# Mutating a nanobody against a cytidylyltransferase domain

A lone tyrosine sits on a helix at this site, among acidic and nonpolar neighbors, with proline-bearing loops nearby. The target is a cytidylyltransferase domain-containing protein from Paenibacillaceae, and the binder is a nanobody.

Target sequence: MKVIVIIQARMGSTRLPGKIMLPLGSTVVLDYVVSRSKQIGGVTDVIIATSTSDKDTPIWEWCKKNQVSCFRGSEEDVLSRFYDCATAYQPDYFIRVTSDCPFLDYQMMNQIMKQVEEQPVDFVFVNGALPRGLEAEIASFSALETMNRVAREAKYREHVTYYAYEHKHQFQTTSFQAPISLCHPEIRITLDTEDDYLLCHAVAQHFNGDLLVPSQSIVDYLLEHPELAQINSHVKQKDI

Starting nanobody: EVQLVESGGGLVQAGGSLRLSCVASGITISGNVNAWYRQPPGNERDWVATITESFILYADSVKGRFTVSRDNAKNTLYLQMNSLEPEDTATYYCWDLEAFIWGQGTLVTVSS

Here is the predicted structure of the unmutated complex.
Amino acid sequence: MKVIVIIQARMGSTRLPGKIMLPLGSTVVLDYVVSRSKQIGGVTDVIIATSTSDKDTPIWEWCKKNQVSCFRGSEEDVLSRFYDCATAYQPDYFIRVTSDCPFLDYQMMNQIMKQVEEQPVDFVFVNGALPRGLEAEIASFSALETMNRVAREAKYREHVTYYAYEHKHQFQTTSFQAPISLCHPEIRITLDTEDDYLLCHAVAQHFNGDLLVPSQSIVDYLLEHPELAQINSHVKQKDI
Amino acid sequence: EVQLVESGGGLVQAGGSLRLSCVASGITISGNVNAWYRQPPGNERDWVATITESFILYADSVKGRFTVSRDNAKNTLYLQMNSLEPEDTATYYCWDLEAFIWGQGTLVTVSS
Repeated sequence: MKVIVIIQARMGSTRLPGKIMLPLGSTVVLDYVVSRSKQIGGVTDVIIATSTSDKDTPIWEWCKKNQVSCFRGSEEDVLSRFYDCATAYQPDYFIRVTSDCPFLDYQMMNQIMKQVEEQPVDFVFVNGALPRGLEAEIASFSALETMNRVAREAKYREHVTYYAYEHKHQFQTTSFQAPISLCHPEIRITLDTEDDYLLCHAVAQHFNGDLLVPSQSIVDYLLEHPELAQINSHVKQKDI
Repeated sequence: EVQLVESGGGLVQAGGSLRLSCVASGITISGNVNAWYRQPPGNERDWVATITESFILYADSVKGRFTVSRDNAKNTLYLQMNSLEPEDTATYYCWDLEAFIWGQGTLVTVSS
């Protein structure tokens, strides 16, 4: 089973422009995302998929300096960017990662990978009310190919997996039960706003800049320190 | 054209103080995210401090000794460095998130 990670990354952001290049620990936000993606067992390649826009050249330069694979494609058509990127690698599966999740749970993804190896499907739904910022999504390359061919509305081109969520019966699907110890939906550990960044910074400092700190340890830390969890508790997640 | 120009570096004895300035032109720093970095001789560039509209953050190695500020009327970012140590010797750079640009740097040398 050949599995790749595709990290979508852009400099553009409405609420915090250039957020993925902000300092975090001893490095930058994007390095957390890449380093944690590389810890997903059985993955053959980790690729940053960015746009061809000049605004995104800093991402390409960062990838060159840090020896990270980088694919440049459509700015607006994220679905085609993923498809074109994946086509170069011919995987059986891809894992979609968004670059606003510096603390993504690579250990949970390892468990999902084992489940897919035993029971091949197109898509795995995670059951459980998780904190924002822990999840990555696995899907078959054949599902990506189908979505790229048939999902024509702009909302499906912008959000890579949204077509599958609205048309589940066109795909083979299963579910994965999130560990109860992670199910704390009041916690938000994603990066969109300045308050999100302040919280991410405090977490990174507490764990001494450990790029690979277990997400469970972060959740446990925030449960013990509700004053930190409150820093961004007012922030609303944008709708699709 | 967008520029950041650092100044105020020089030679100072251990225990001394120095104030760095970063003048922005072609861009407004008010409402933006700015940072100071430093590159010690023969080493990688290290983060020093970040300033936003809402908060200021410092690297542990400079906390309590360095203070970042900005003067929106002068479009200038500052770094006040007190209780300098030889380990603070580096080229100091200012940085702007929105424009994603660096200044050319100013050298600080701290002698024992």

All structures and binding changes here are computed, not measured: a model predicts each complex and scores its interface. Residues are numbered sequentially along each chain, not by an antibody scheme. Each variant is built from and compared with the reference, the best design so far. The first reference is the starting nanobody, which the model cannot place reliably on the target.

## Phe100→Asn

What happens when this CDR3 aromatic becomes a small amide?

Result: A predicted loss. Neither version docks convincingly, so contacts cannot explain the difference. Phe100 stays.

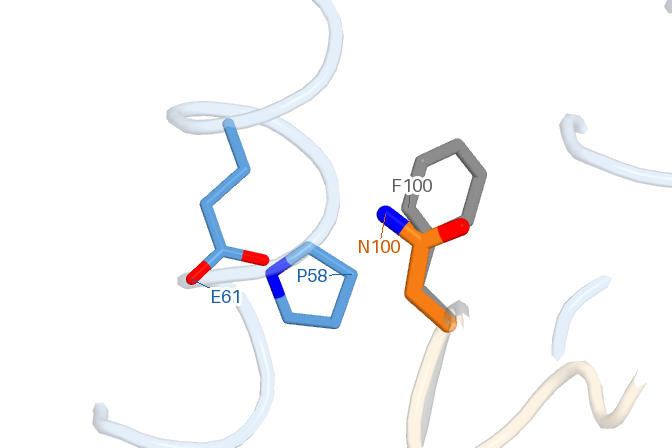
Phe100→Asn near target Pro58 and Glu61, with the old binder laid onto the new pose, the old side chain gray, the new one orange and target residues blue. Only one of the repeated predictions is pictured each time, with dashes for its possible hydrogen bonds; the text counts only contacts that most of the models share.

## Ser54→Lys

How does a positive charge fare in CDR2?

Result: Predicted affinity is much higher. The nanobody now has a defined pose, in which Lys54 forms a salt bridge with target Asp195. Pairing with this acidic stretch of helix probably anchors the loop. This variant becomes the reference.

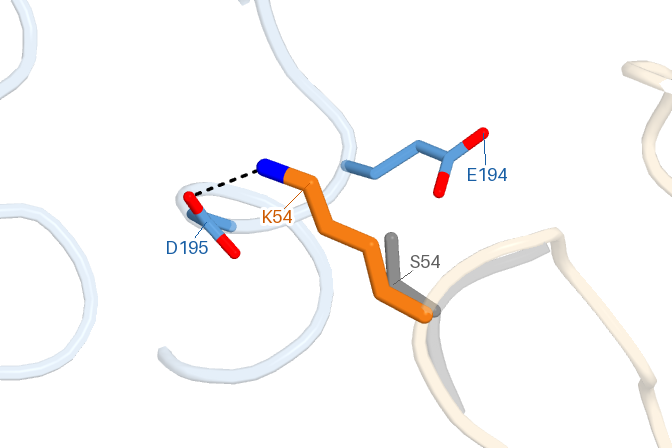
Ser54→Lys with target Glu194 and Asp195.

## Leu97→Arg

What does a long, charged side chain do at this CDR3 position?

Result: A large predicted loss. Leu97 rests against target Leu16, Pro17, Gly18 and Leu22, whereas the arginine variant has no reliable placement. That largely nonpolar loop plausibly offers neither room nor a partner for the charge. Leu97 stays.

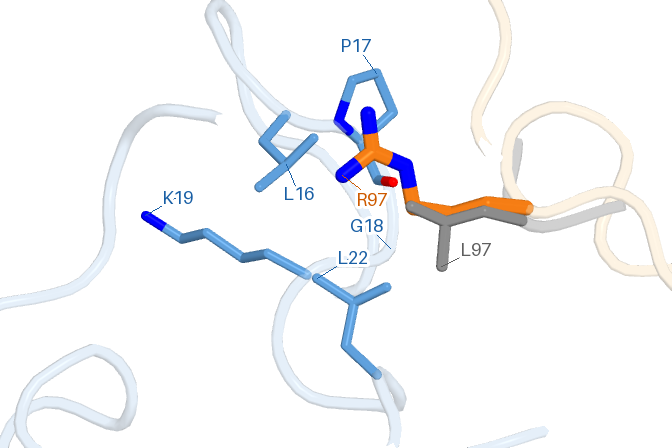
Leu97→Arg laid onto the earlier pose, with target Leu16, Pro17, Gly18, Lys19 and Leu22.

## Thr50→Arg

And what does arginine do in CDR2?

Result: The variant is far inferior by the score. Thr50 only grazes target Pro23 and Tyr197, yet replacing it leaves the pose uncertain. Light contact need not mean spare room, and arginine may simply be too long. The reference is unchanged.

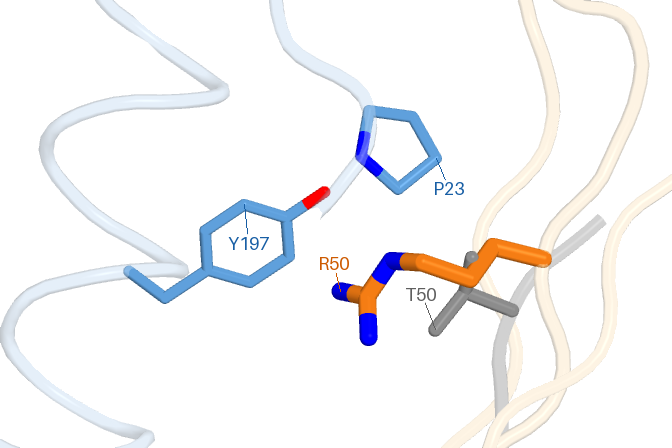
Thr50→Arg with target Pro23 and Tyr197.

## Leu97→Ile

What follows from swapping leucine for its isomer?

Result: Predicted affinity is much lower. The model no longer settles on a pose, so leucine's contacts with the target loop have no dependable counterpart. Isoleucine is equally nonpolar but branches nearer the backbone, which suggests a problem of shape. The mutation is dropped.

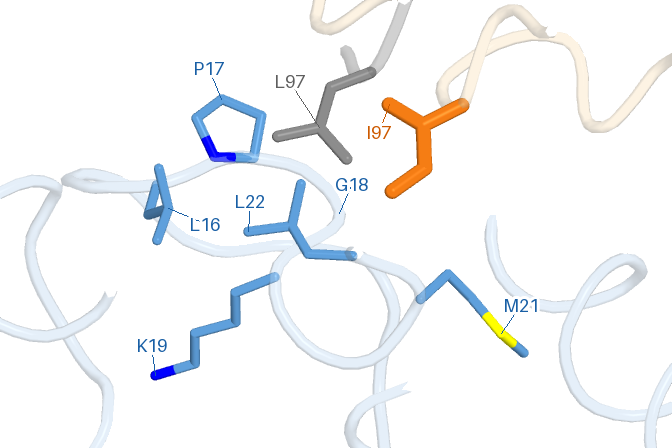
Leu97→Ile with target Leu16, Pro17, Gly18, Lys19, Met21 and Leu22.

## Thr50→Phe

How does an aromatic ring compare with threonine here?

Result: The predicted loss is large. A ring could in principle stack against target Pro23 or Tyr197, but threonine's light touch gives way to uncertain docking. Arginine and phenylalanine share little except bulk, so crowding is the likely cause. Thr50 stays.

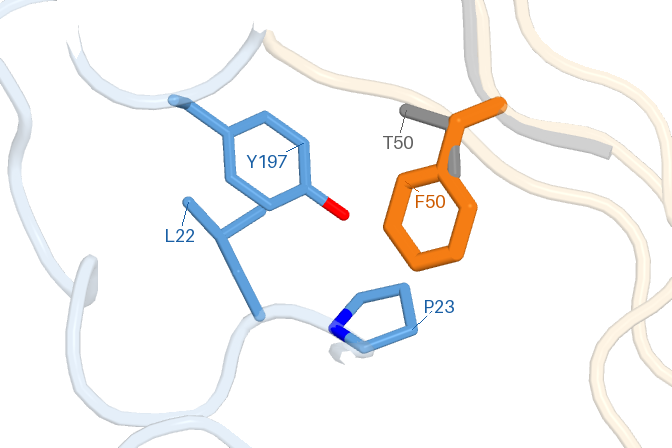
Thr50→Phe laid onto the earlier pose, with target Leu22, Pro23 and Tyr197.

## Leu97→Ser

What if position 97 becomes small and polar?

Result: A large predicted gain. Serine trades leucine's nonpolar contacts for a hydrogen bond to the backbone of target Pro17. Elsewhere, binder Val33 now meets target Leu22, and binder Trp95 meets target Met21. The shorter side chain seems to let its neighbors settle closer. The new reference carries Lys54 and Ser97.

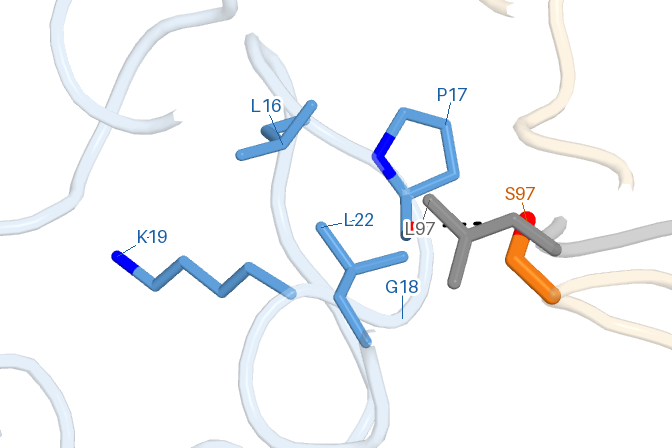
Leu97→Ser with target Leu16, Pro17, Gly18, Lys19 and Leu22.

## Trp95→Glu

What comes of putting an acid in place of this CDR3 tryptophan?

Result: By the score, the variant is far inferior. Trp95 lies against target Met21 and Leu22, while glutamate keeps no lasting contact. This greasy patch probably suits a broad ring much better than a carboxylate that prefers water. Trp95 is kept.

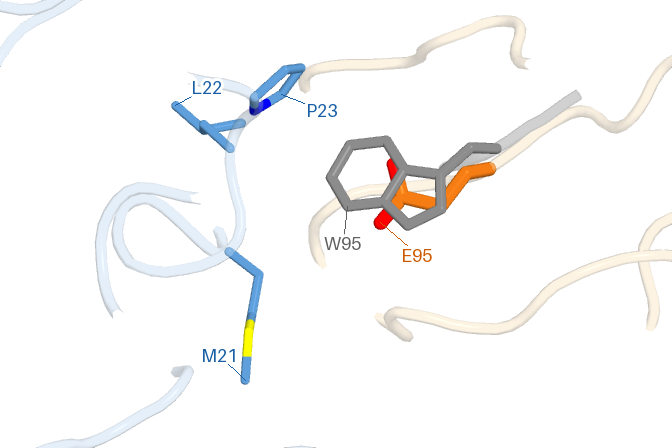
Trp95→Glu with target Met21, Leu22 and Pro23.

## Lys54→Asn

How does a neutral amide do at position 54?

Result: Predicted affinity is far lower. Lys54 pairs with target Asp195, leans on Glu194 and shares a backbone hydrogen bond with it. With asparagine the pose becomes doubtful, as it is with the original serine. Both are short and neutral, so charge and reach appear to matter. Lys54 stays.

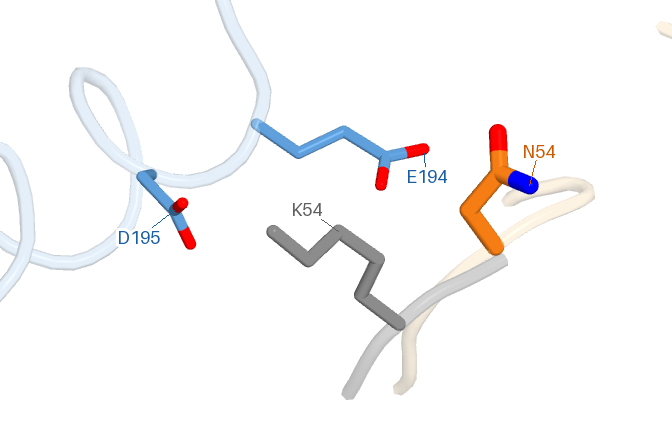
Lys54→Asn with target Glu194 and Asp195.

## Asn32→Ser

What is the effect of shortening this polar CDR1 residue?

Result: A predicted gain. Asn32 brushes target Pro17, and serine makes no persistent contact, so the contacts do not explain the improvement. Ser32 joins the reference.

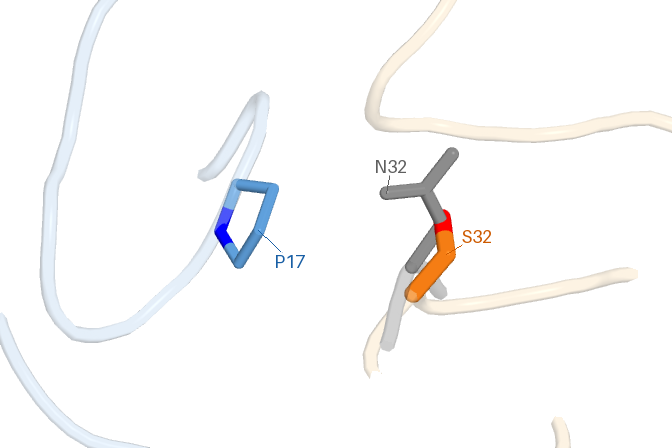
Asn32→Ser with target Pro17.

## Phe100→Asn in the current reference

How does this mutation fare alongside Ser32, Lys54 and Ser97?

Result: The variant is superior by the score. Phe100 touches target Met11, Met21 and Pro58. Asparagine keeps only Met21, but binder Trp95 now reaches target Pro23, perhaps because CDR3 can shift once the ring is gone. The same mutation is a predicted loss in the undocked starting nanobody, so its value depends on context. Asn100 is carried forward.

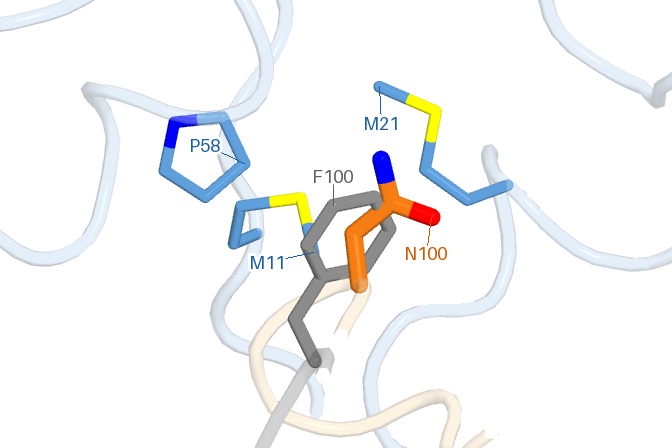
Phe100→Asn with target Met11, Met21 and Pro58.

## Leu57→Ile

What does moving the branch point do in CDR2?

Result: Predicted affinity is about the same. Leucine contacts target His201, and isoleucine contacts both His201 and Tyr197. This helix face seems to accept either shape, and the added contact brings no evident benefit. The reference keeps Leu57.

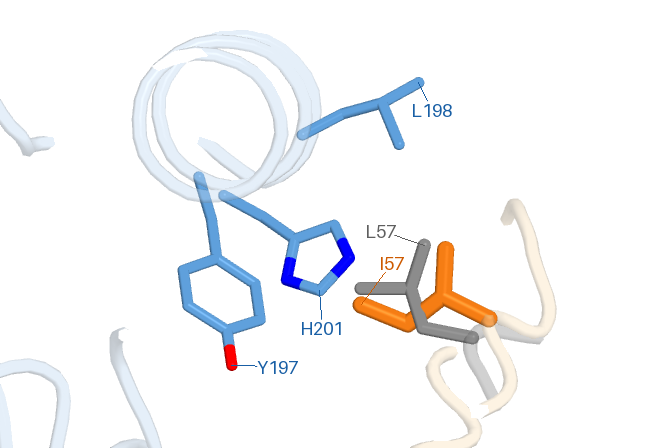
Leu57→Ile with target Tyr197, Leu198 and His201.

## Gly31→Leu

What happens when this CDR1 glycine acquires a side chain?

Result: A large predicted loss. Gly31 only skims target Pro17, and the leucine variant cannot be placed with confidence. So faint a contact explains little, though the loop may need a backbone conformation that glycine adopts easily. Gly31 stays.

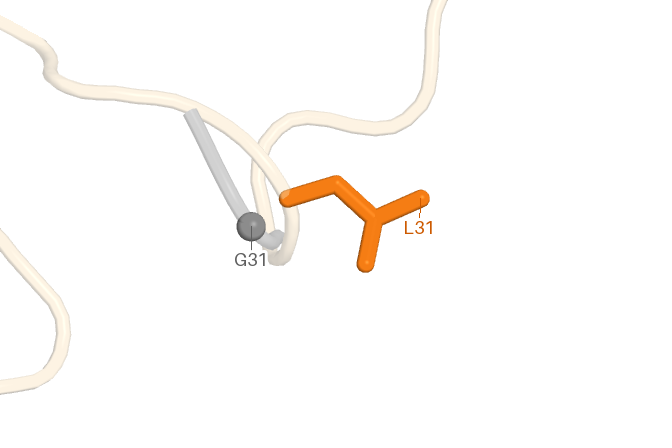
Gly31→Leu laid onto the earlier pose, with no target residue close enough to be drawn.

## Ser97→Ile

How does isoleucine compare with serine at position 97?

Result: Predicted affinity is much lower. Isoleucine touches target Pro17, Gly18 and Leu22, and binder Asn100 picks up target Pro58, but the hydrogen bond to Pro17 disappears. Binder Val33 also loses target Leu22, and binder Trp95 loses Leu22 and Pro23. The branched side chain probably holds these neighbors away from the target. Ser97 stays.

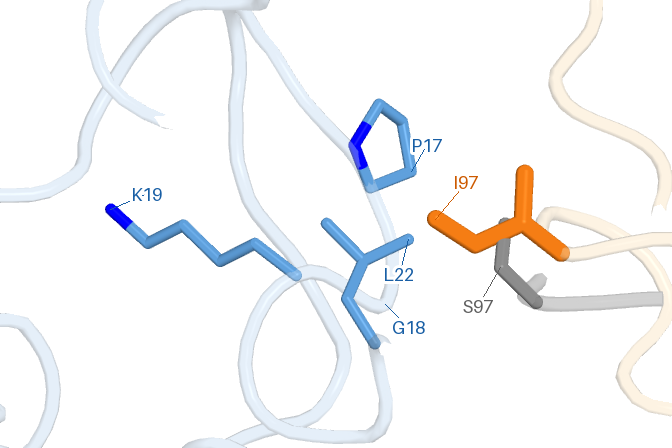
Ser97→Ile with target Pro17, Gly18, Lys19 and Leu22.

## What this target wants

The best design combines Asn32→Ser, Ser54→Lys, Leu97→Ser and Phe100→Asn. It is far superior to the start by the score, and its predicted interface is confident.

Final nanobody: EVQLVESGGGLVQAGGSLRLSCVASGITISGSVNAWYRQPPGNERDWVATITEKFILYADSVKGRFTVSRDNAKNTLYLQMNSLEPEDTATYYCWDSEANIWGQGTLVTVSS

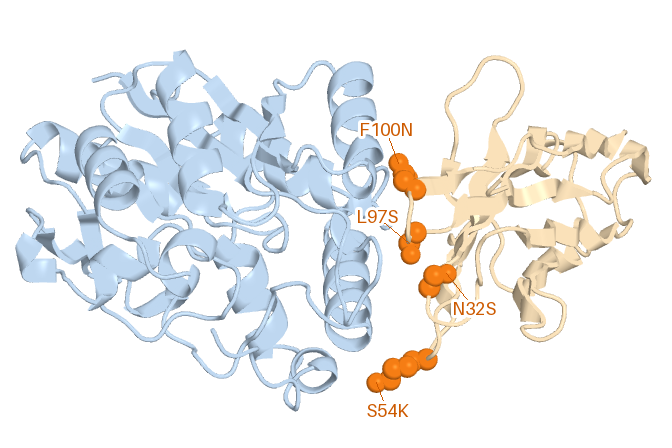
The final complex, with the target pale blue, the binder pale orange and side chains that differ from the start as orange spheres.

Along the target's helix, the predictions favor a long, positive side chain at binder position 54, paired with Asp195. Binder Thr52, Glu53 and Lys54 hydrogen-bond to target Glu194, the latter two through backbone bonds. Binder Phe55 covers target Glu194, Tyr197 and Leu198, and framework Trp47 meets target Pro23 and His201, although positions 47, 52, 53 and 55 are untested. Either leucine or isoleucine serves at binder position 57.

Near target Pro17, the predictions favor a small hydrogen-bonding residue at binder position 97. Beside it they favor the broad ring of binder Trp95 across target Met21, Leu22 and Pro23, with binder Val33 also against Leu22. Serine at binder position 32 is preferred, as is asparagine at 100 once the other mutations are present.

The modelled results argue against bulk at binder positions 31 and 50, arginine or isoleucine at 97, an acid at 95, and short neutral residues at 54.